# Minibinder design against a Bacteroidota carboxypeptidase regulatory-like domain-containing protein

Target sequence: MKFARFTSFLMIFASAILFSSCEKEGVGGKNTLNIFVNHHNQAIPHAVVYIKYGQKEFPGEESNNYDQNITCDSNGEAKIENLRKGHYYLYSRGYDESIEMAVTGGVPVEIRQKSGEKSVNLPVTEEH

Starting minibinder: MKIRKEDLTPEELEEFEKFLRRTYEFIKKINGNFDLTYEEFKEKHGSHSYEMFERFLERKKRQQ

All structures and binding effects described here are computed predictions, and none is an experimental result.

## The contacts around target His46

The first variant combines K44Y and H45Q in binder helix 2 and is expected to hurt binding severely. In the starting design, the initial baseline, binder Lys44 only grazes target Ser74, while binder His45 lies against target Pro45 and hydrogen-bonds to His46 and Glu97. The variant cannot be placed reliably on the target. Disturbing the better-connected position 45 is a plausible cause, though the edits are not separated.

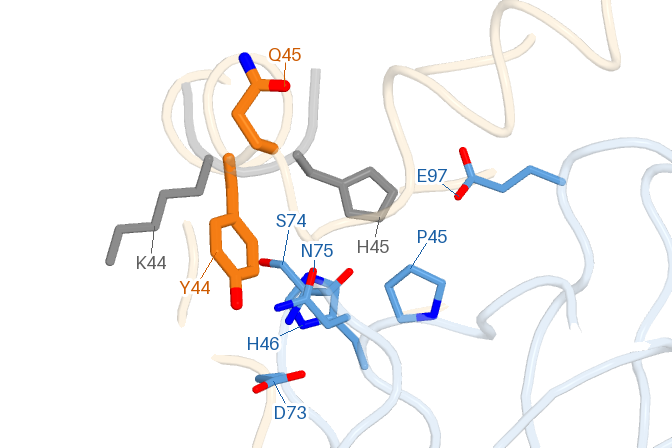
H45Q and K44Y near target Pro45, His46, Ser74 and Glu97, with old side chains gray, new ones orange and target residues blue. Only one of the repeated predictions is pictured each time, with dashes for its possible hydrogen bonds; the discussion ignores those that don't recur across predictions.

R22E in helix 1, with N31H in the loop between the helices, is also expected to hurt greatly. Binder Arg22 forms a salt bridge with target Glu100, and binder Asn31 hydrogen-bonds to target Thr71 and the His46 backbone. No dependable binding pose emerges. Glutamate may repel Glu100, and a histidine ring may not reproduce the geometry of the asparagine amide.

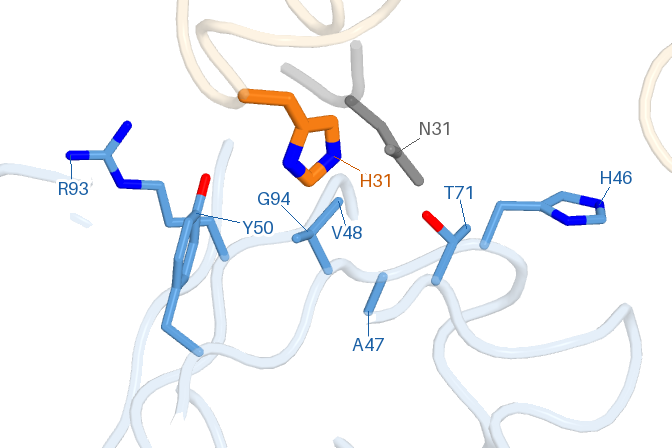
N31H beside target His46, Val48 and Thr71.

A large loss is expected from F19H, F26L, N31D and F34L together. In the baseline, helix 1 rests Phe19 on target Glu97 and Glu100, and Phe26 on target Tyr95 and Ala102, while the loop's Phe34 meets target His46. The variant's placement is uncertain. It shrinks all three rings or makes them polar, and removes the side-chain hydrogen-bond donor of binder Asn31, so several causes are possible.

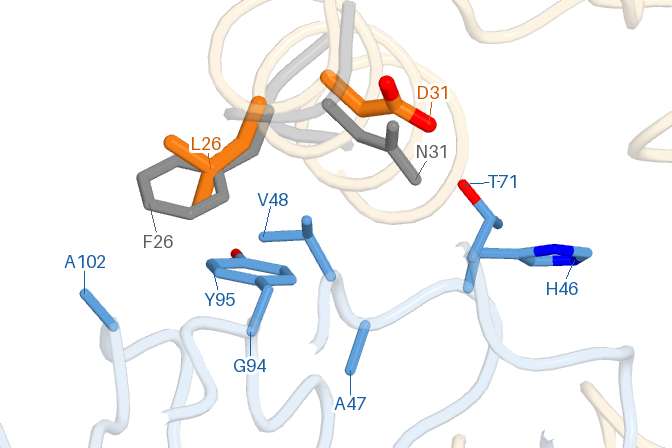
N31D and F26L near target His46, Thr71, Tyr95 and Ala102.

## The target surface from Arg93 to Glu100

N33G in the loop and F56Y in helix 2 are expected to help. Binder Gly33 gives up the asparagine's hydrogen bond to target Asn69 and merely brushes Thr71, while binder Asn31 gains contact with target Val48. Binder Tyr56 lies on target Ser98 and Glu100, as phenylalanine did. Glycine may let the loop settle, or the hydroxyl may suit these polar neighbours. Both edits enter the baseline.

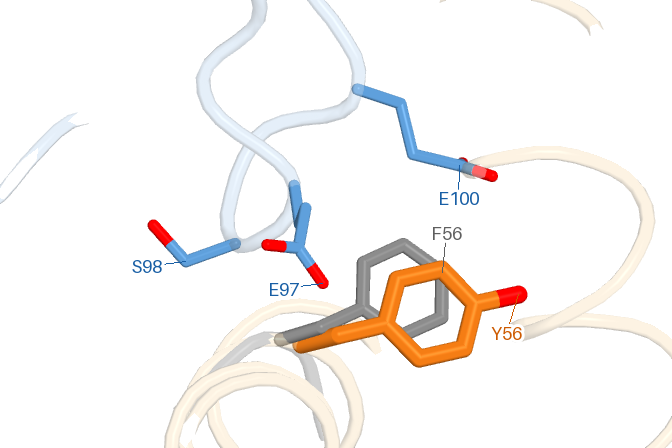
F56Y beside target Glu97, Ser98 and Glu100.

Combining F19K and I30V in helix 1 with S49N and M52N in helix 2 is expected to hurt badly. Binder Ile30 covers target Arg93 and Gly94, binder Phe19 and Ser49 engage target Glu97, and binder Met52 spans target Gln42, Glu97 and Ser98. With no trustworthy pose for the variant, lost nonpolar surface is only a possible explanation.

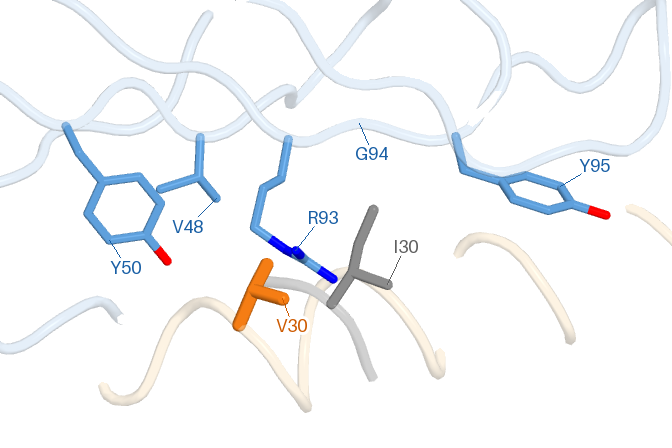
I30V near target Arg93, Gly94 and Tyr95.

The pair I30M and H45D is expected to help substantially. Binder Met30 keeps the isoleucine's contacts with target Arg93 and Gly94. In helix 2, Asp45 leaves the histidine's partners, target Pro45 and Glu97, and instead nestles against target His46 and Ser74, hydrogen-bonding to both. A short carboxylate is well suited to accepting bonds from an imidazole and a hydroxyl, although Met30 may share the credit. Both edits are carried forward.

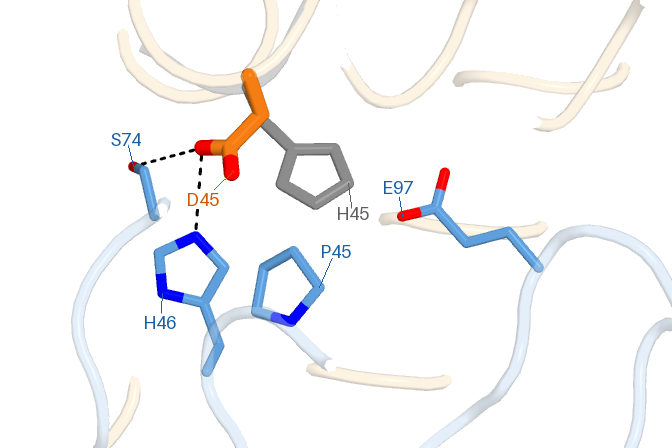
H45D among target Pro45, His46, Ser74 and Glu97.

S49H with M52A, both in helix 2, is expected to hurt considerably. Binder His49 preserves the serine's hydrogen bond to target Glu97, but Ala52 touches only Glu97, losing methionine's reach to Gln42 and Ser98. Binder Asp45 also loses its bond to target Ser74, and binder Ile27 and His48 part from target His46 and Ala43, respectively. A new salt bridge from binder Arg59 to target Glu100 apparently cannot compensate. Shortening Met52 is the likelier cause.

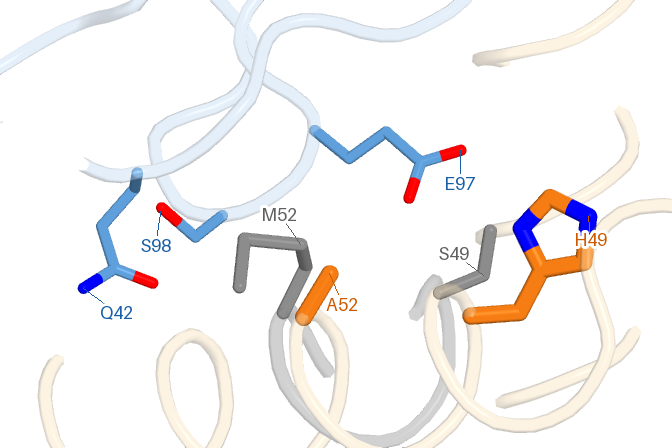
M52A and S49H facing target Gln42, Glu97 and Ser98.

For M30F in helix 1 and R59Y in helix 2, the expected effect is strongly harmful. Rigid rings replace flexible chains that lie on target Arg93 and Gly94 (binder Met30) and on target Ile99 (binder Arg59). Either ring might fit poorly, but the complex is too uncertain to tell.

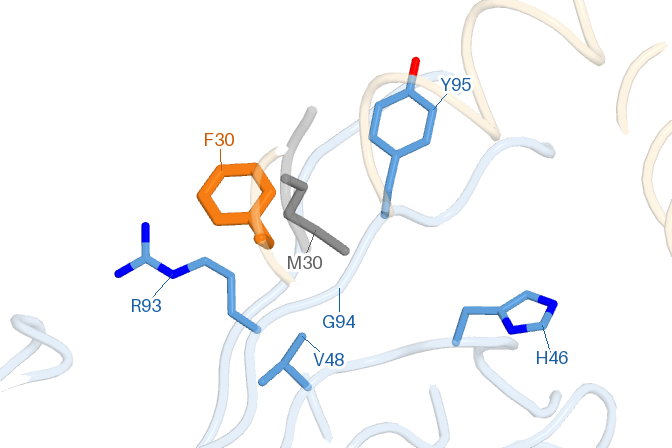
M30F near target Val48, Arg93, Gly94 and Tyr95.

## The binder loop and its flanking helices

I27M, F34Y, D45E and R59N are jointly expected to hurt a great deal. Binder Ile27 in helix 1, Phe34 and Asp45 all converge on target His46 in the baseline, while binder Arg59 lies by target Ile99. The variant finds no convincing pose. Glutamate keeps the charge at position 45, but its extra length might misplace the carboxylate, and the other edits may matter as much.

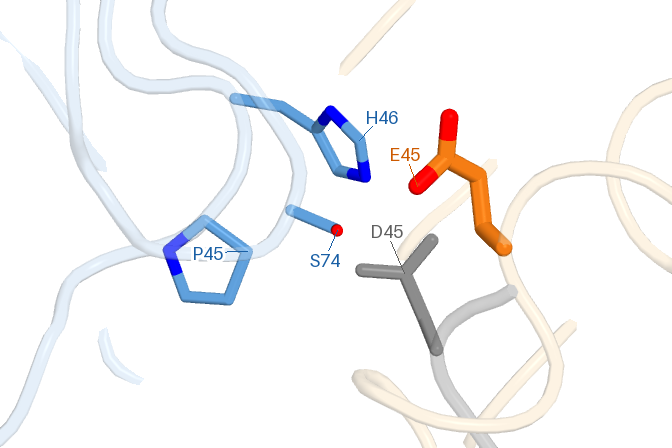
D45E beside target Pro45, His46 and Ser74.

F19L in helix 1 plus R55K in helix 2 is expected to hurt sharply. Binder Phe19 contacts target Glu97, and binder Arg55 hydrogen-bonds to target Gln42 while leaning on Ser98. Both substitutions are chemically mild, yet the modelled complex becomes unreliable, and the contacts do not explain why.

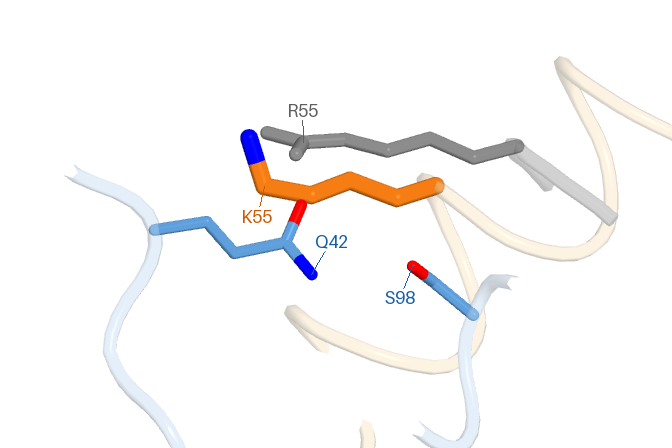
R55K near target Gln42 and Ser98.

The loop edits N31E, F34I and L36A, together with D45N, are expected to hurt markedly. Binder Glu31 abandons target His46, Val48 and Thr71 for Tyr50 and Ser63. Binder Ile34 still meets target His46, but Ala36 loses leucine's faint contact there. Binder Asn45 bonds to His46 but no longer to Ser74, which pairs with binder Lys44 through a backbone hydrogen bond instead. Binder His48 and Ser49 both lose their bonds to target Glu97, suggesting that the whole interface shifts.

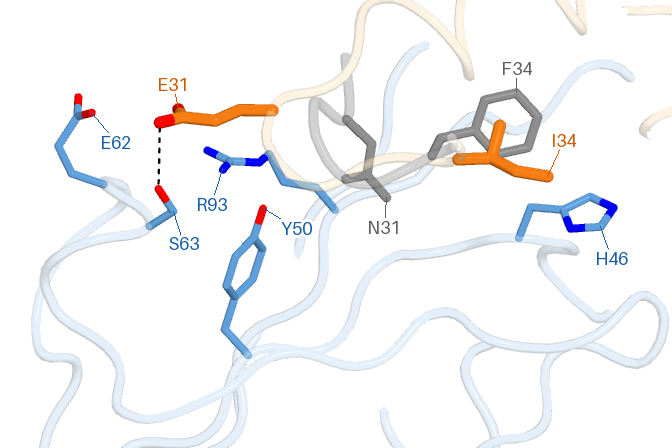
N31E and F34I near target His46, Tyr50 and Ser63, with the old binder laid onto the new pose.

Pairing T23D in helix 1 with D45T is expected to hurt heavily. Binder Thr23 sits against target Tyr95 and Glu97, where aspartate would bring like charges together. Threonine at binder position 45 removes the carboxylate serving target His46 and Ser74. Both explanations are tentative, since the variant has no well-defined pose.

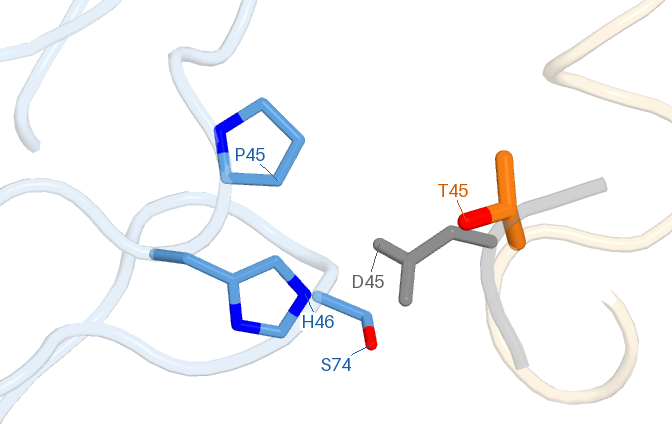
D45T near target Pro45, His46 and Ser74.

A steep decline is likewise expected with N31Y and R59T. Tyrosine may be too large for the space binder Asn31 occupies among target His46, Val48 and Thr71, and threonine at binder position 59 may fall short of target Ile99. The prediction settles on no clear arrangement that could distinguish these ideas.

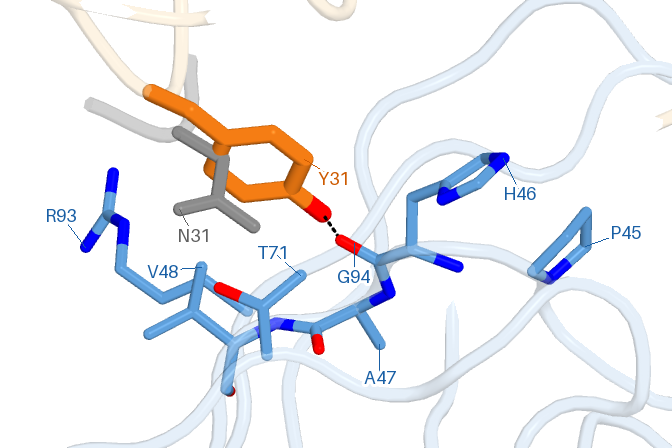
N31Y among target His46, Ala47, Val48 and Thr71.

## The binder face over target Tyr95 and Glu97

T23V and F34L are expected to hurt severely. Valine keeps the branched shape of binder Thr23, next to target Tyr95 and Glu97, but lacks its hydroxyl. Leucine removes the binder Phe34 ring from target His46. The variant docks without confidence, and although F34L has now appeared in two such variants, it is never tested alone.

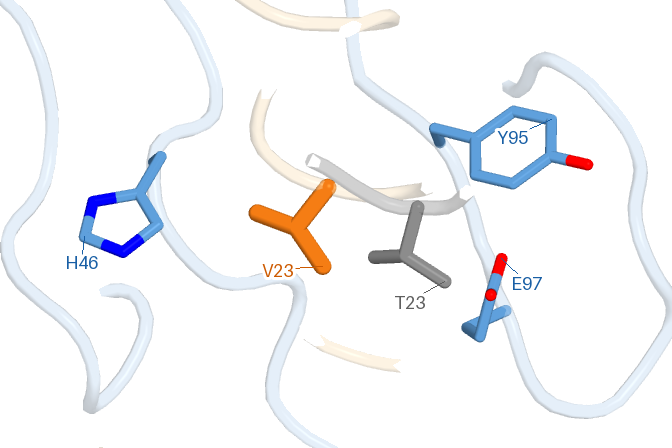
T23V near target His46, Tyr95 and Glu97.

E17L and T23A in helix 1, with F41Y and S49H in helix 2, are expected to help. Binder position 17 has no lasting target contact before or after. Binder Ala23 still fits against target Tyr95 and Glu97, so the threonine hydroxyl appears dispensable. Binder Tyr41 keeps the phenylalanine's contact with target His46 and adds a hydrogen bond to Glu97, to which binder His49 also bonds, as serine did.

Elsewhere, binder Phe19 regains target Glu100, Ile27 loses target His46, and His48 loses both target Ala43 and its bond to Glu97. The tyrosine hydroxyl is a plausible source of the gain, though it is not isolated. The presence of S49H here strengthens the suspicion that M52A caused the earlier loss. All four edits join the baseline.

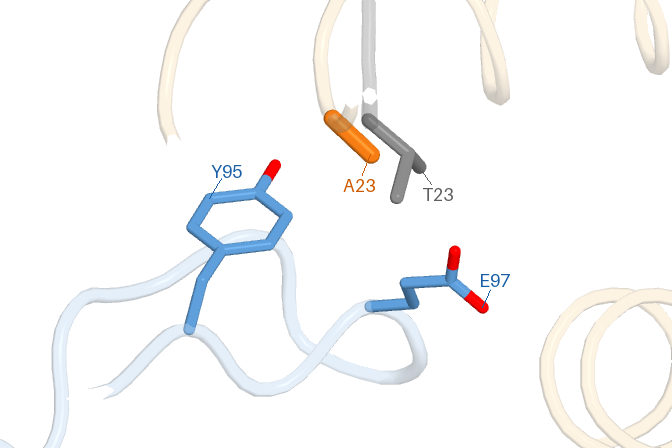
T23A against target Tyr95 and Glu97.

F19L with G46I is expected to make little difference. Binder Leu19 covers target Glu97 and Glu100 as phenylalanine does, binder position 46 in helix 2 still makes no consistent contact, and binder His49 now also rests on Glu97. An aromatic ring at position 19 seems unnecessary in this background. The baseline is unchanged.

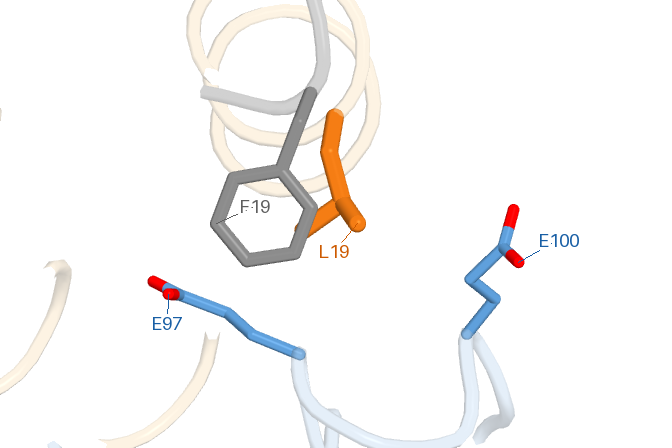
F19L beside target Glu97 and Glu100.

## The outer contacts and the His46 region

M30E and R55K are expected to leave binding about the same, and neither is kept. Binder Glu30 only skims target Arg93, without methionine's contact with Gly94, and binder Ile27 loses target Tyr95. Binder Lys55 retains the hydrogen bond to target Gln42 and the contact with Ser98. F19L and R55K are thus each tolerated here, so their earlier joint loss may reflect the pairing or the older baseline.

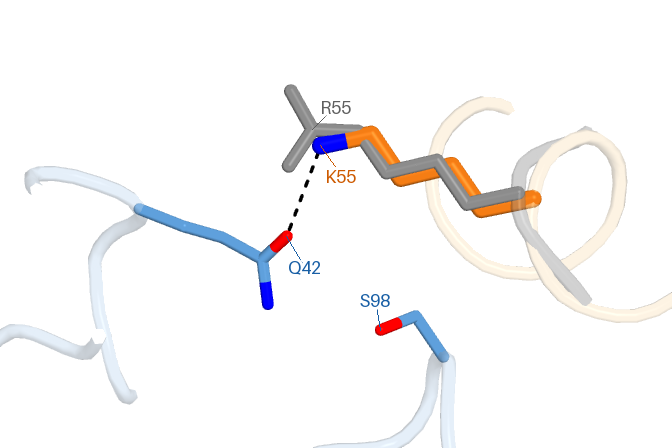
R55K alongside target Gln42 and Ser98.

Together, L20F, N31Y, F34D and K44S are expected to hurt greatly. Binder Leu20 in helix 1 and Lys44 make only glancing contacts, with target Glu97 and Ser74 respectively. The loop edits therefore look more suspect, as they replace both the amide and the ring that engage target His46. No reliable pose is available to confirm this.

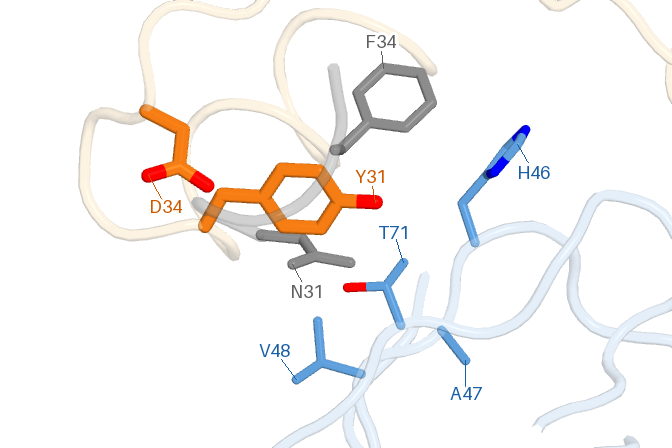
N31Y and F34D near target His46, Val48 and Thr71.

D45F and R59F in helix 2 are expected to do major harm. Binder Phe45 still lies against target His46 and Ser74, and Phe59 against target Ile99. Gone are the aspartate's hydrogen bonds and the arginine's bond to the target Ser98 backbone, which suggests that packing alone is insufficient at one or both sites.

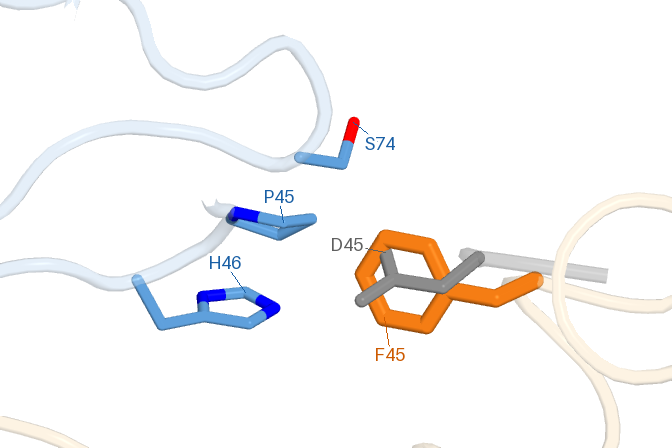
D45F beside target Pro45, His46 and Ser74.

## What the target asks of a binder

The best design carries E17L, T23A, I30M, N33G, F41Y, H45D, S49H and F56Y. It has a confidently modelled interface and is predicted to bind far better than the start.

Final minibinder: MKIRKEDLTPEELEEFLKFLRRAYEFIKKMNGGFDLTYEEYKEKDGSHHYEMFERYLERKKRQQ

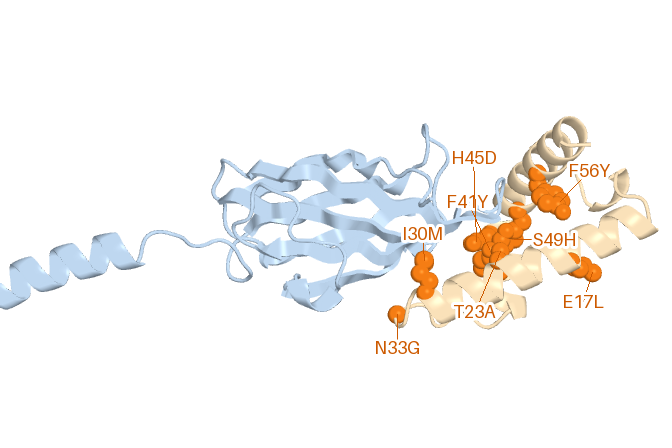
The whole final complex, with the target pale blue, the binder pale orange and side chains that differ from the start as orange spheres.

The predictions favor a binder that surrounds target His46 and Glu97, though every edit is tested in combination, which limits conclusions about single positions. Around His46, they favor aspartate at binder position 45, which also bonds to target Ser74, asparagine at 31, which also bonds to target Thr71, and phenylalanine at 34. Every variant that replaces Asn31, Phe34 or Asp45 fares much worse.

Target Glu97 appears to want hydrogen-bond donors, supplied by binder Tyr41 and His49, with a long nonpolar chain such as Met52 alongside. Along target Tyr95, the favored binder side chains are a small one at 23, an aromatic ring at 26 and isoleucine at 27. At the edge, binder Arg22 pairs with target Glu100, Tyr56 covers Ser98 and Glu100, and Arg59 reaches Ile99 and the Ser98 backbone.

In the best design, binder position 19 accepts leucine, 30 glutamate and 55 lysine. The predictions argue against acidic side chains facing target Glu97 or Glu100, shortening binder Met52, enlarging binder Asn31, and trading the hydrogen bonds at binder positions 45 and 59 for nonpolar bulk.